The target was an archaeal DNA-binding transcriptional regulator of the Lrp family, possibly a single domain of it: MSVGFVLINVTPGKERDVFDLLLKEPDIPEIYPLFGEYDLIAKVMVKDFDQLSDIVFNRIRKINGVTDTKTLTGGKF

The starting binder was a nanobody (VHH): QLQLVESGGGLVQAGGSMRLSCAASRNYGPNSMGWHRQAPGKQRELVAKILNSYIYYADSVKGRFTISRDNTKNTVYLQMNSLKVEDTAVYYCAASNLLDLDEYWGQGTQVTVSS

A model of the two together, with the target as the first chain:
Amino acid sequence: MSVGFVLINVTPGKERDVFDLLLKEPDIPEIYPLFGEYDLIAKVMVKDFDQLSDIVFNRIRKINGVTDTKTLTGGKF
Amino acid sequence: QLQLVESGGGLVQAGGSMRLSCAASRNYGPNSMGWHRQAPGKQRELVAKILNSYIYYADSVKGRFTISRDNTKNTVYLQMNSLKVEDTAVYYCAASNLLDLDEYWGQGTQVTVSS
Repeated sequence: MSVGFVLINVTPGKERDVFDLLLKEPDIPEIYPLFGEYDLIAKVMVKDFDQLSDIVFNRIRKINGVTDTKTLTGGKF
Repeated sequence: QLQLVESGGGLVQAGGSMRLSCAASRNYGPNSMGWHRQAPGKQRELVAKILNSYIYYADSVKGRFTISRDNTKNTVYLQMNSLKVEDTAVYYCAASNLLDLDEYWGQGTQVTVSS
């Protein structure tokens, strides 16, 4: 299992709608609203990079209101 | 580290009720706790989740199932009412905390609803 942290920007006024849609995703145990350059951060649990890419492109970016994402992968020492 | 132990499953008649419990091995409260289920031949699906103060229910269980949390016991519960044969599955407890890069899963408890 690997973790991805996806920073998400949304169309103004769509923040709660996008939050609620991501809250129900089984591979996204945590989603938080933010202040600053991004509106939301999602913690995505995946087995590999292919699954992370699938979630970002097909689950997150396809939501009406998502304007931009940046993906950071979790590291372990 | 964190271990999750499910209990409360078993056999129940359709229309009946059952309460599942998931106890964490430490009094370190995760940010997210929830229940997933996997029916024979189907993919695992999210049933209900508590993330801090936010609660989610799958449409198939909304109004029939209630998720709740007892922070003094590090335990999350799933009260299942008006059970249907299609609720038959292995139910898994899962937990996540922002500070951990891991997600923790229980070994599952079988729920069988007979007609």

The site spanned a target helix bearing Phe19, Leu23 and Lys24, the following loop through Pro26 and Pro29, and strands carrying Val3, Phe5, Glu30, Tyr32, Lys43 and Met45. The nanobody met the helix and loop mainly through CDR2 and its framework, and the strands mainly through CDR3. Residues are numbered sequentially along each chain, not by an antibody scheme. All structures and binding effects here were computed rather than measured, and they may be mistaken.

The first trial, Y56D in CDR2, was predicted to destabilize the complex severely. The binder's Tyr56 had rested against Leu23 and Lys24 of the target helix, and with aspartate the nanobody could not be placed reliably. A nearby lysine can make an acid look attractive, but the ring probably served to cover nonpolar surface, which a short, charged side chain does poorly.

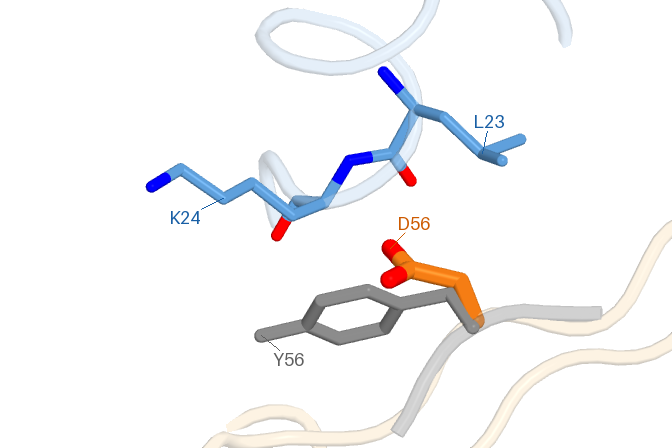
Y56D laid onto the earlier design's pose, with the old side chain gray, the new one orange, and target Leu23 and Lys24 blue. Only one of the repeated predictions is pictured each time, with dashes for its possible hydrogen bonds; a bond that most other predictions lack is treated as absent in the text.

With E103W in CDR3, predicted binding was improved in trial 2. Glutamate had touched only the target's Met45, whereas tryptophan also lay against Asp27 and Pro29 in the target loop. The broad indole probably suited the proline and methionine surfaces, and it removed a negative charge from the vicinity of Asp27. This became the best design so far.

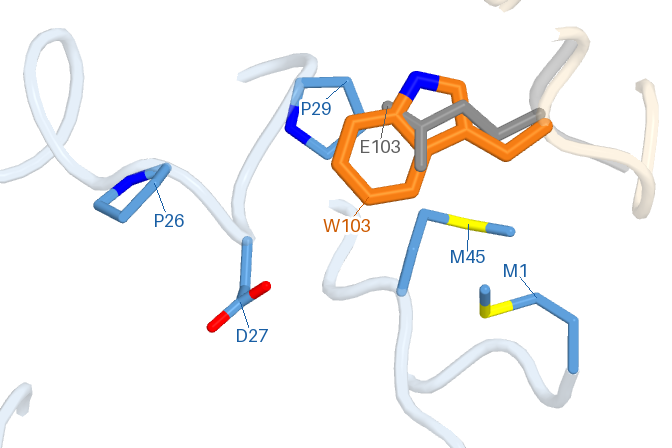
E103W among target Met1, Pro26, Asp27, Pro29 and Met45.

Trial 3 made the CDR3 replacement S96N, and computed binding went down sharply. Ser96 had sat against the target's Pro29 and hydrogen-bonded to its Glu30, while the variant had no dependable binding mode. Asparagine can also form hydrogen bonds, so its extra bulk or different geometry was the likelier problem.

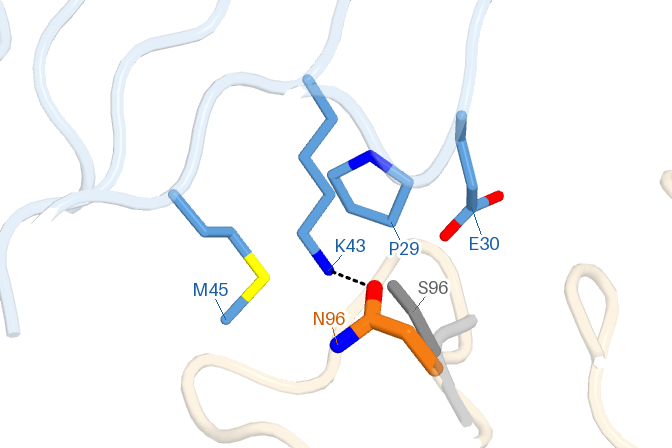
S96N beside target Pro29, Glu30, Lys43 and Met45.

Trial 4 paired Y54W in CDR2 with N97T in CDR3 and left predicted binding essentially unchanged. Trp54 kept the tyrosine's contacts with target Phe19 and Leu23 and extended to Tyr32 and Pro33. Thr97 retained a backbone hydrogen bond to target Lys43 and added one to Glu30. The extra contacts brought no evident benefit, and the pair was not kept.

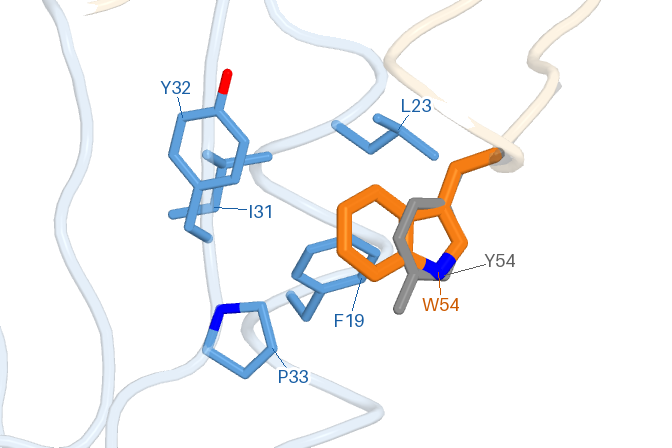
Y54W with target Phe19, Leu23, Ile31, Tyr32 and Pro33.

In trial 5, K49I in CDR2 together with S96G was expected to reduce affinity greatly. Lys49 had touched target Leu23 and hydrogen-bonded to the backbone of Leu23 and Ile28, bonds that an isoleucine side chain cannot make. Glycine likewise lacks the hydroxyl that Ser96 had offered to target Glu30. No trustworthy arrangement of the complex emerged, and either loss could have been responsible.

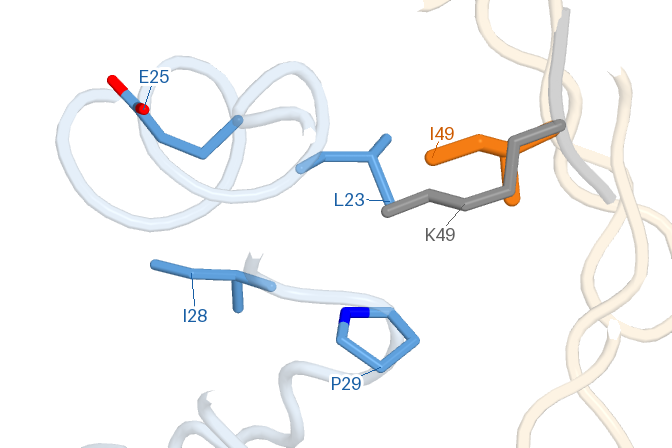
K49I laid onto the earlier design's pose, near target Leu23, Glu25, Ile28 and Pro29.

Trial 6 combined P30F in CDR1 with Y54W, and computed binding went up. Trp54 again reached beyond target Phe19 and Leu23 to Tyr32 and Pro33, while binder position 30 had no persistent target contact as either proline or phenylalanine. Wider aromatic coverage was a plausible contributor, but it had brought no gain alongside N97T, so an indirect effect of Phe30 could not be excluded. Both replacements were carried forward.

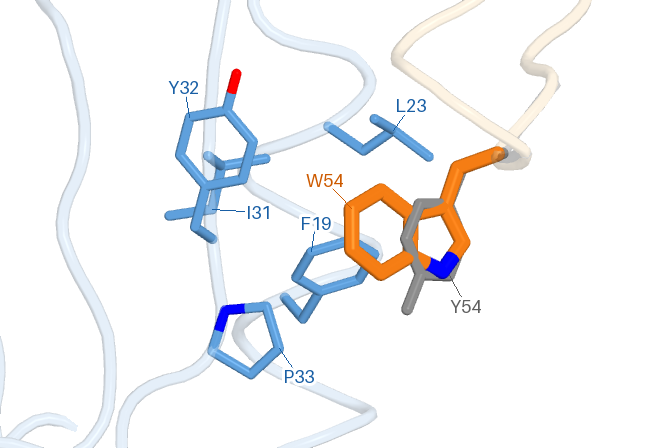
Y54W against target Phe19, Leu23, Ile31, Tyr32 and Pro33.

Y56F and S96R, tested together in trial 7, were predicted to destabilize the complex strongly. The nanobody's position became uncertain. Phenylalanine preserved the ring that had met target Leu23 and Lys24, whereas arginine put a long side chain where serine had fitted against target Pro29 and Glu30. Crowding may have outweighed any attraction to the glutamate, though the loss of the tyrosine hydroxyl was not tested separately.

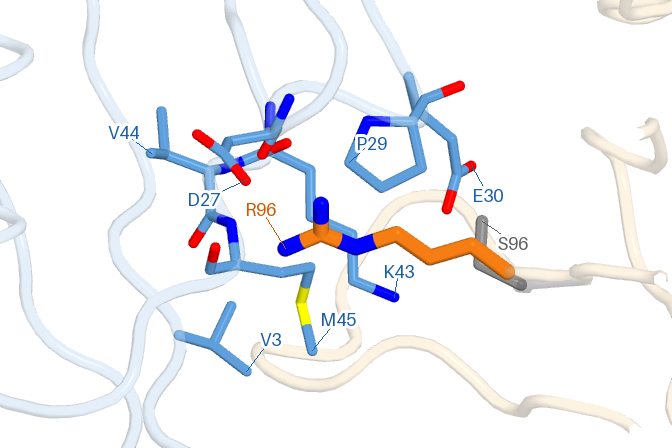
S96R laid onto the earlier design's pose, with target residues including Pro29, Glu30, Lys43 and Met45.

Trial 8 introduced S96D alone, and predicted binding was greatly reduced. Serine's contacts with target Pro29 and Glu30 gave way to a poorly defined complex. Aspartate may have been repelled by Glu30, but neutral asparagine had also fared badly, so the broader inference was that this position needed a small side chain with a well-placed hydroxyl.

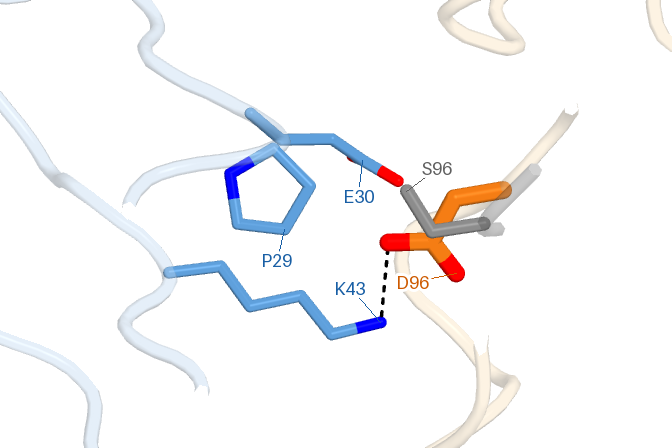
S96D next to target Pro29, Glu30 and Lys43.

After D102N in CDR3, computed binding stayed about level in trial 9. Asp102 had formed a salt bridge with target Lys76, whereas asparagine only grazed target Lys43 and Met45. The binder's Leu101 also lost contact with Lys76. That lysine lies near the end of the chain, and pairing with it apparently contributed little net benefit. The replacement was not adopted in this trial.

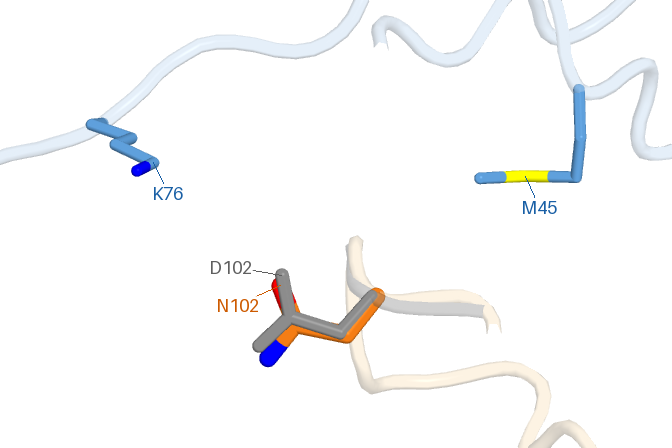
D102N with target Met45 and Lys76.

Trial 10 joined N31T in CDR1 to W103E, a combination expected to reduce affinity substantially. The binder's Asn31 had only brushed target Glu30 and Tyr32; threonine hydrogen-bonded to Glu30, and binder Lys49 gained a bond to the backbone of target Pro29. Glu103, however, kept only Met45 from the tryptophan's target patch of Met1, Asp27, Pro29 and Met45. Given trial 2, losing that coverage was the likelier cause, although Thr31 may have shared in it.

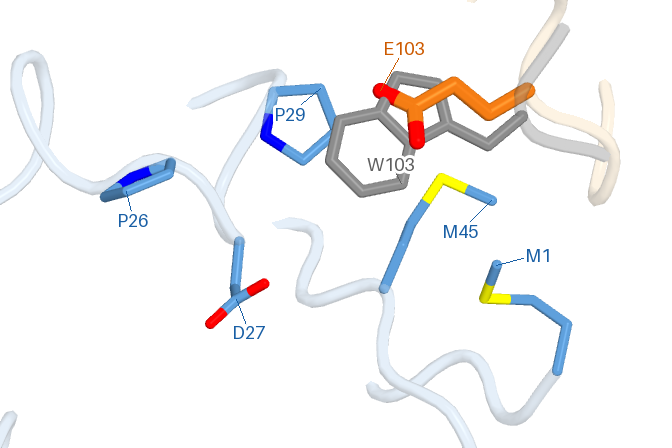
W103E among target Met1, Pro26, Asp27, Pro29 and Met45.

N97T by itself made no appreciable difference to predicted binding in trial 11. The Thr97 backbone bonded to target Glu30 as well as Lys43, but the neighboring binder residue Leu98 lost its own backbone bond to Glu30. This looked like an exchange of similar interactions, and the best design so far stayed as it was.

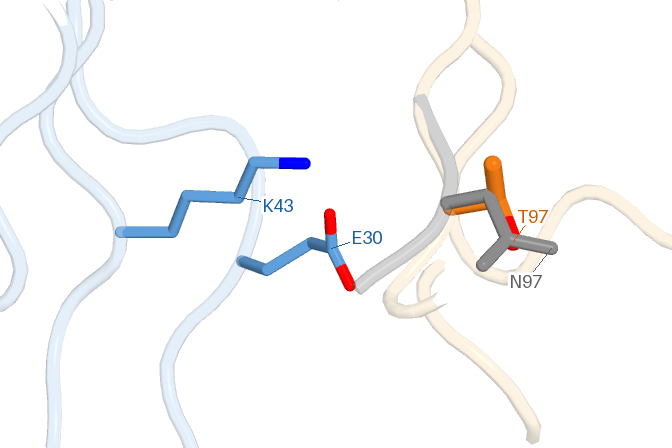
N97T beside target Glu30 and Lys43.

In trial 12, the CDR1 replacement G29N was expected to leave affinity much the same. Neither residue made lasting contact with the target, and the loop apparently had room for a side chain there. Glycine was retained.

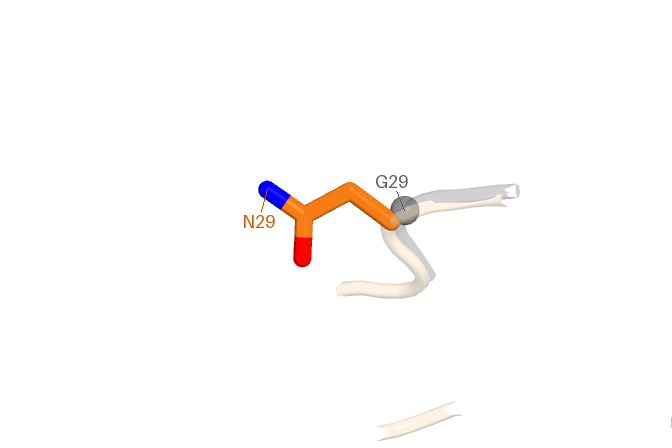
G29N, with no target residue close enough to be drawn.

Trial 13 combined N31R with L101D in CDR3, and computed binding went far down. Leu101 had lain against target Val3, Phe5, Gly74 and Lys76, while Asn31 had only skimmed target Glu30 and Tyr32. The variant found no convincing placement. Putting a carboxylate against valine and phenylalanine was probably costly, but the effect of the bulky arginine could not be separated from it.

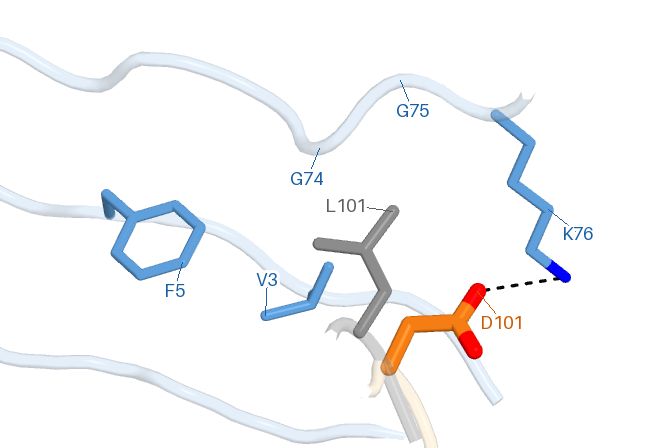
L101D facing target Val3, Phe5, Gly74, Gly75 and Lys76.

Trial 14 brought N97T and D102N together and was predicted to stabilize the complex. Thr97 added its backbone bond to target Glu30, and position 102 traded the salt bridge with target Lys76 for a backbone bond to Lys43. Nearby, binder Ser96 regained packing against Glu30 and a hydrogen bond to Lys43. Binder Leu98 now leaned on Glu30 instead of bonding to it, and Leu101 lost contact with Lys76.

Each replacement had been neutral alone in the same design, so the gain required both, perhaps because together they let CDR3 settle more closely around target Glu30 and Lys43. This became the best design so far.

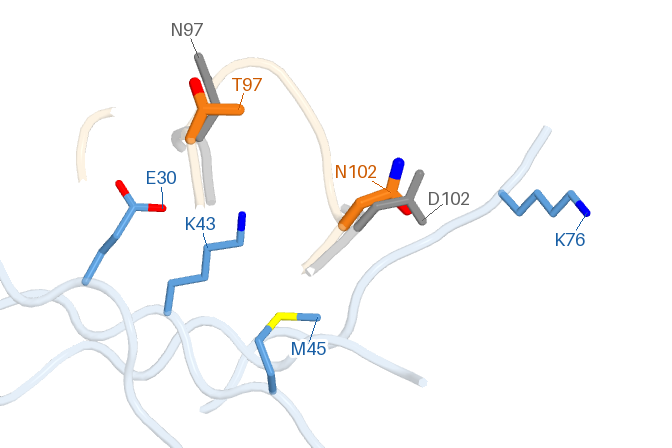
N97T and D102N with target Glu30, Lys43, Met45 and Lys76.

For L51W in CDR2 plus L101V, in trial 15, predicted binding was much reduced. Leu51 had nestled among target Leu23, Glu30, Ile31 and Tyr32, and Leu101 had covered target Val3, Phe5 and Gly74. The variant's binding geometry was too uncertain to interpret. Tryptophan may have been too large for the first site, valine too short for the second, or both.

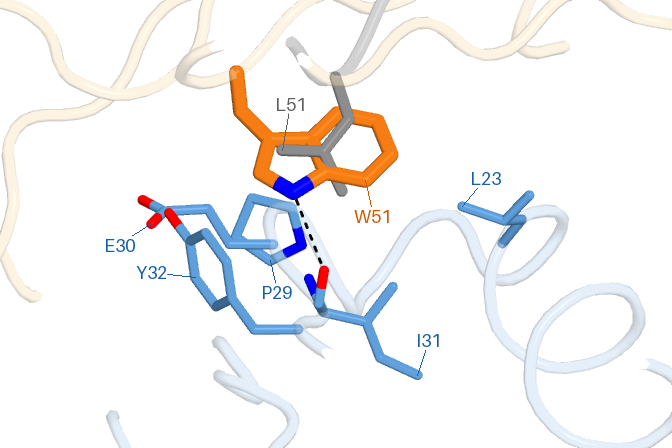
L51W amid target Leu23, Pro29, Glu30, Ile31 and Tyr32.

Trial 16, W54Y with W103R, was predicted to destabilize the complex markedly. Tyr54 held on to target Phe19 and Leu23 but gave up Tyr32 and Pro33. Arg103 still met target Pro29 and Met45 and bonded to the backbone of Pro26, but lost Met1 and Asp27. Binder Ser96 and Thr97 also lost some of their interactions with target Glu30 and Lys43. Reduced aromatic coverage and a loosened CDR3 could both have mattered, and neither replacement could be singled out.

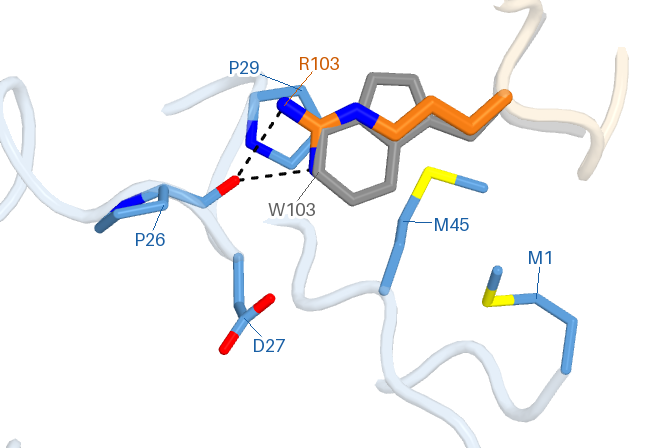
W103R near target Met1, Pro26, Asp27, Pro29 and Met45.

S53G in CDR2 left computed binding roughly where it was in trial 17. Position 53 had no consistent target contact before or after. A salt bridge appeared between the binder's Arg44 and the target's Asp27 without evident benefit, and the replacement was not kept.

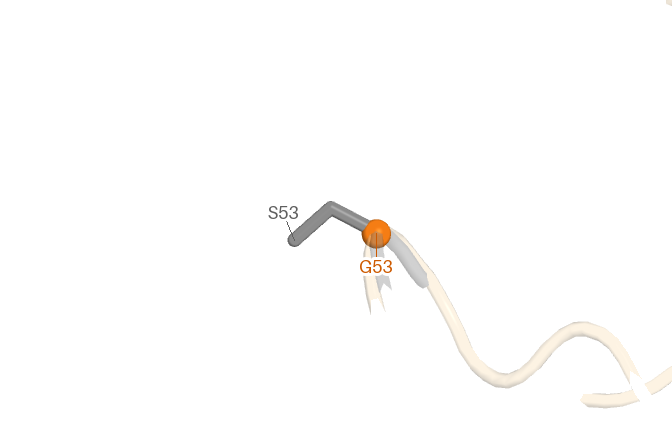
S53G, with no target residue near enough to be shown.

Trial 18 tested N52L in CDR2, and predicted binding was effectively unchanged. Leucine rested against target Tyr32, which asparagine had scarcely reached, and binder Asn31 gained hydrogen bonds to target Glu30 and Tyr32. These contacts did not explain the lack of improvement. Asn52 was retained.

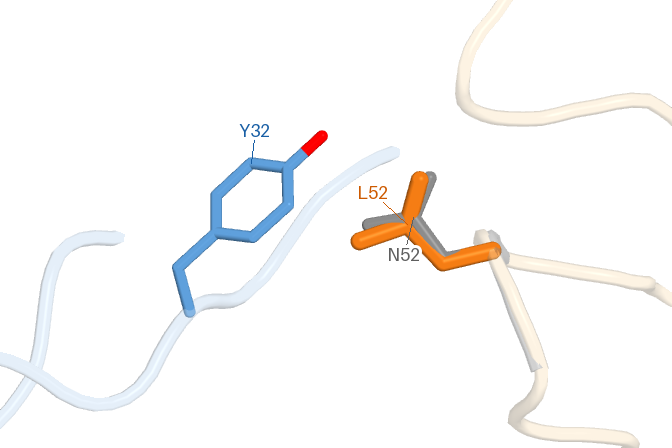
N52L beside target Tyr32.

The best design overall came from trial 14. It carried P30F, Y54W, N97T, D102N and E103W, a set expected to enhance affinity greatly over the start, and its interface was modelled with confidence. Its sequence was: QLQLVESGGGLVQAGGSMRLSCAASRNYGFNSMGWHRQAPGKQRELVAKILNSWIYYADSVKGRFTISRDNTKNTVYLQMNSLKVEDTAVYYCAASTLLDLNWYWGQGTQVTVSS

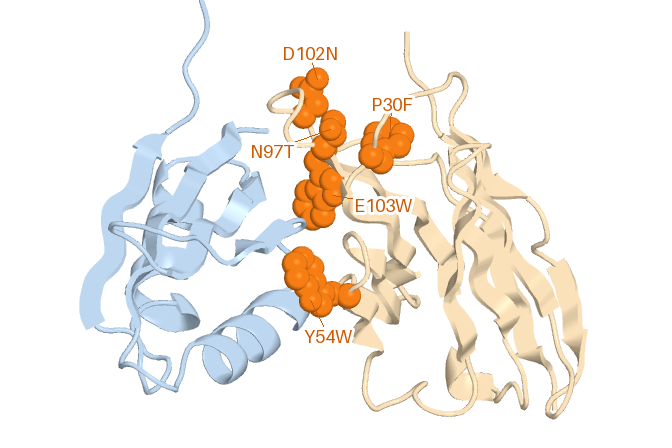
The whole final complex, with the target pale blue, the binder pale orange and the side chains that differ from the start as orange spheres.

Against this target, the predictions favored broad aromatic side chains at binder positions 103 and 54. Trp103, covering target Met1, Asp27, Pro29 and Met45, had the clearest support because it improved predicted binding on its own. Trp54 covered target Phe19, Leu23, Tyr32 and Pro33, although its gain was seen only together with Phe30. In CDR3, the predictions favored a small hydroxyl-bearing serine at 96, with Thr97 and Asn102 as a pair, supporting side-chain and backbone hydrogen bonds to target Glu30 and Lys43.

They also favored keeping the Tyr56 ring against the target helix. On the less direct evidence of paired replacements, they favored Lys49 as a donor to the target backbone and leucines at 51 and 101 for nonpolar packing. The changes to avoid were acids at 56, 96, 101 or 103, larger residues at 96, and giving up the tryptophans. The salt bridge to target Lys76 was dispensable, and the replacements tried at binder positions 29, 52 and 53 offered no predicted advantage, even when new contacts appeared.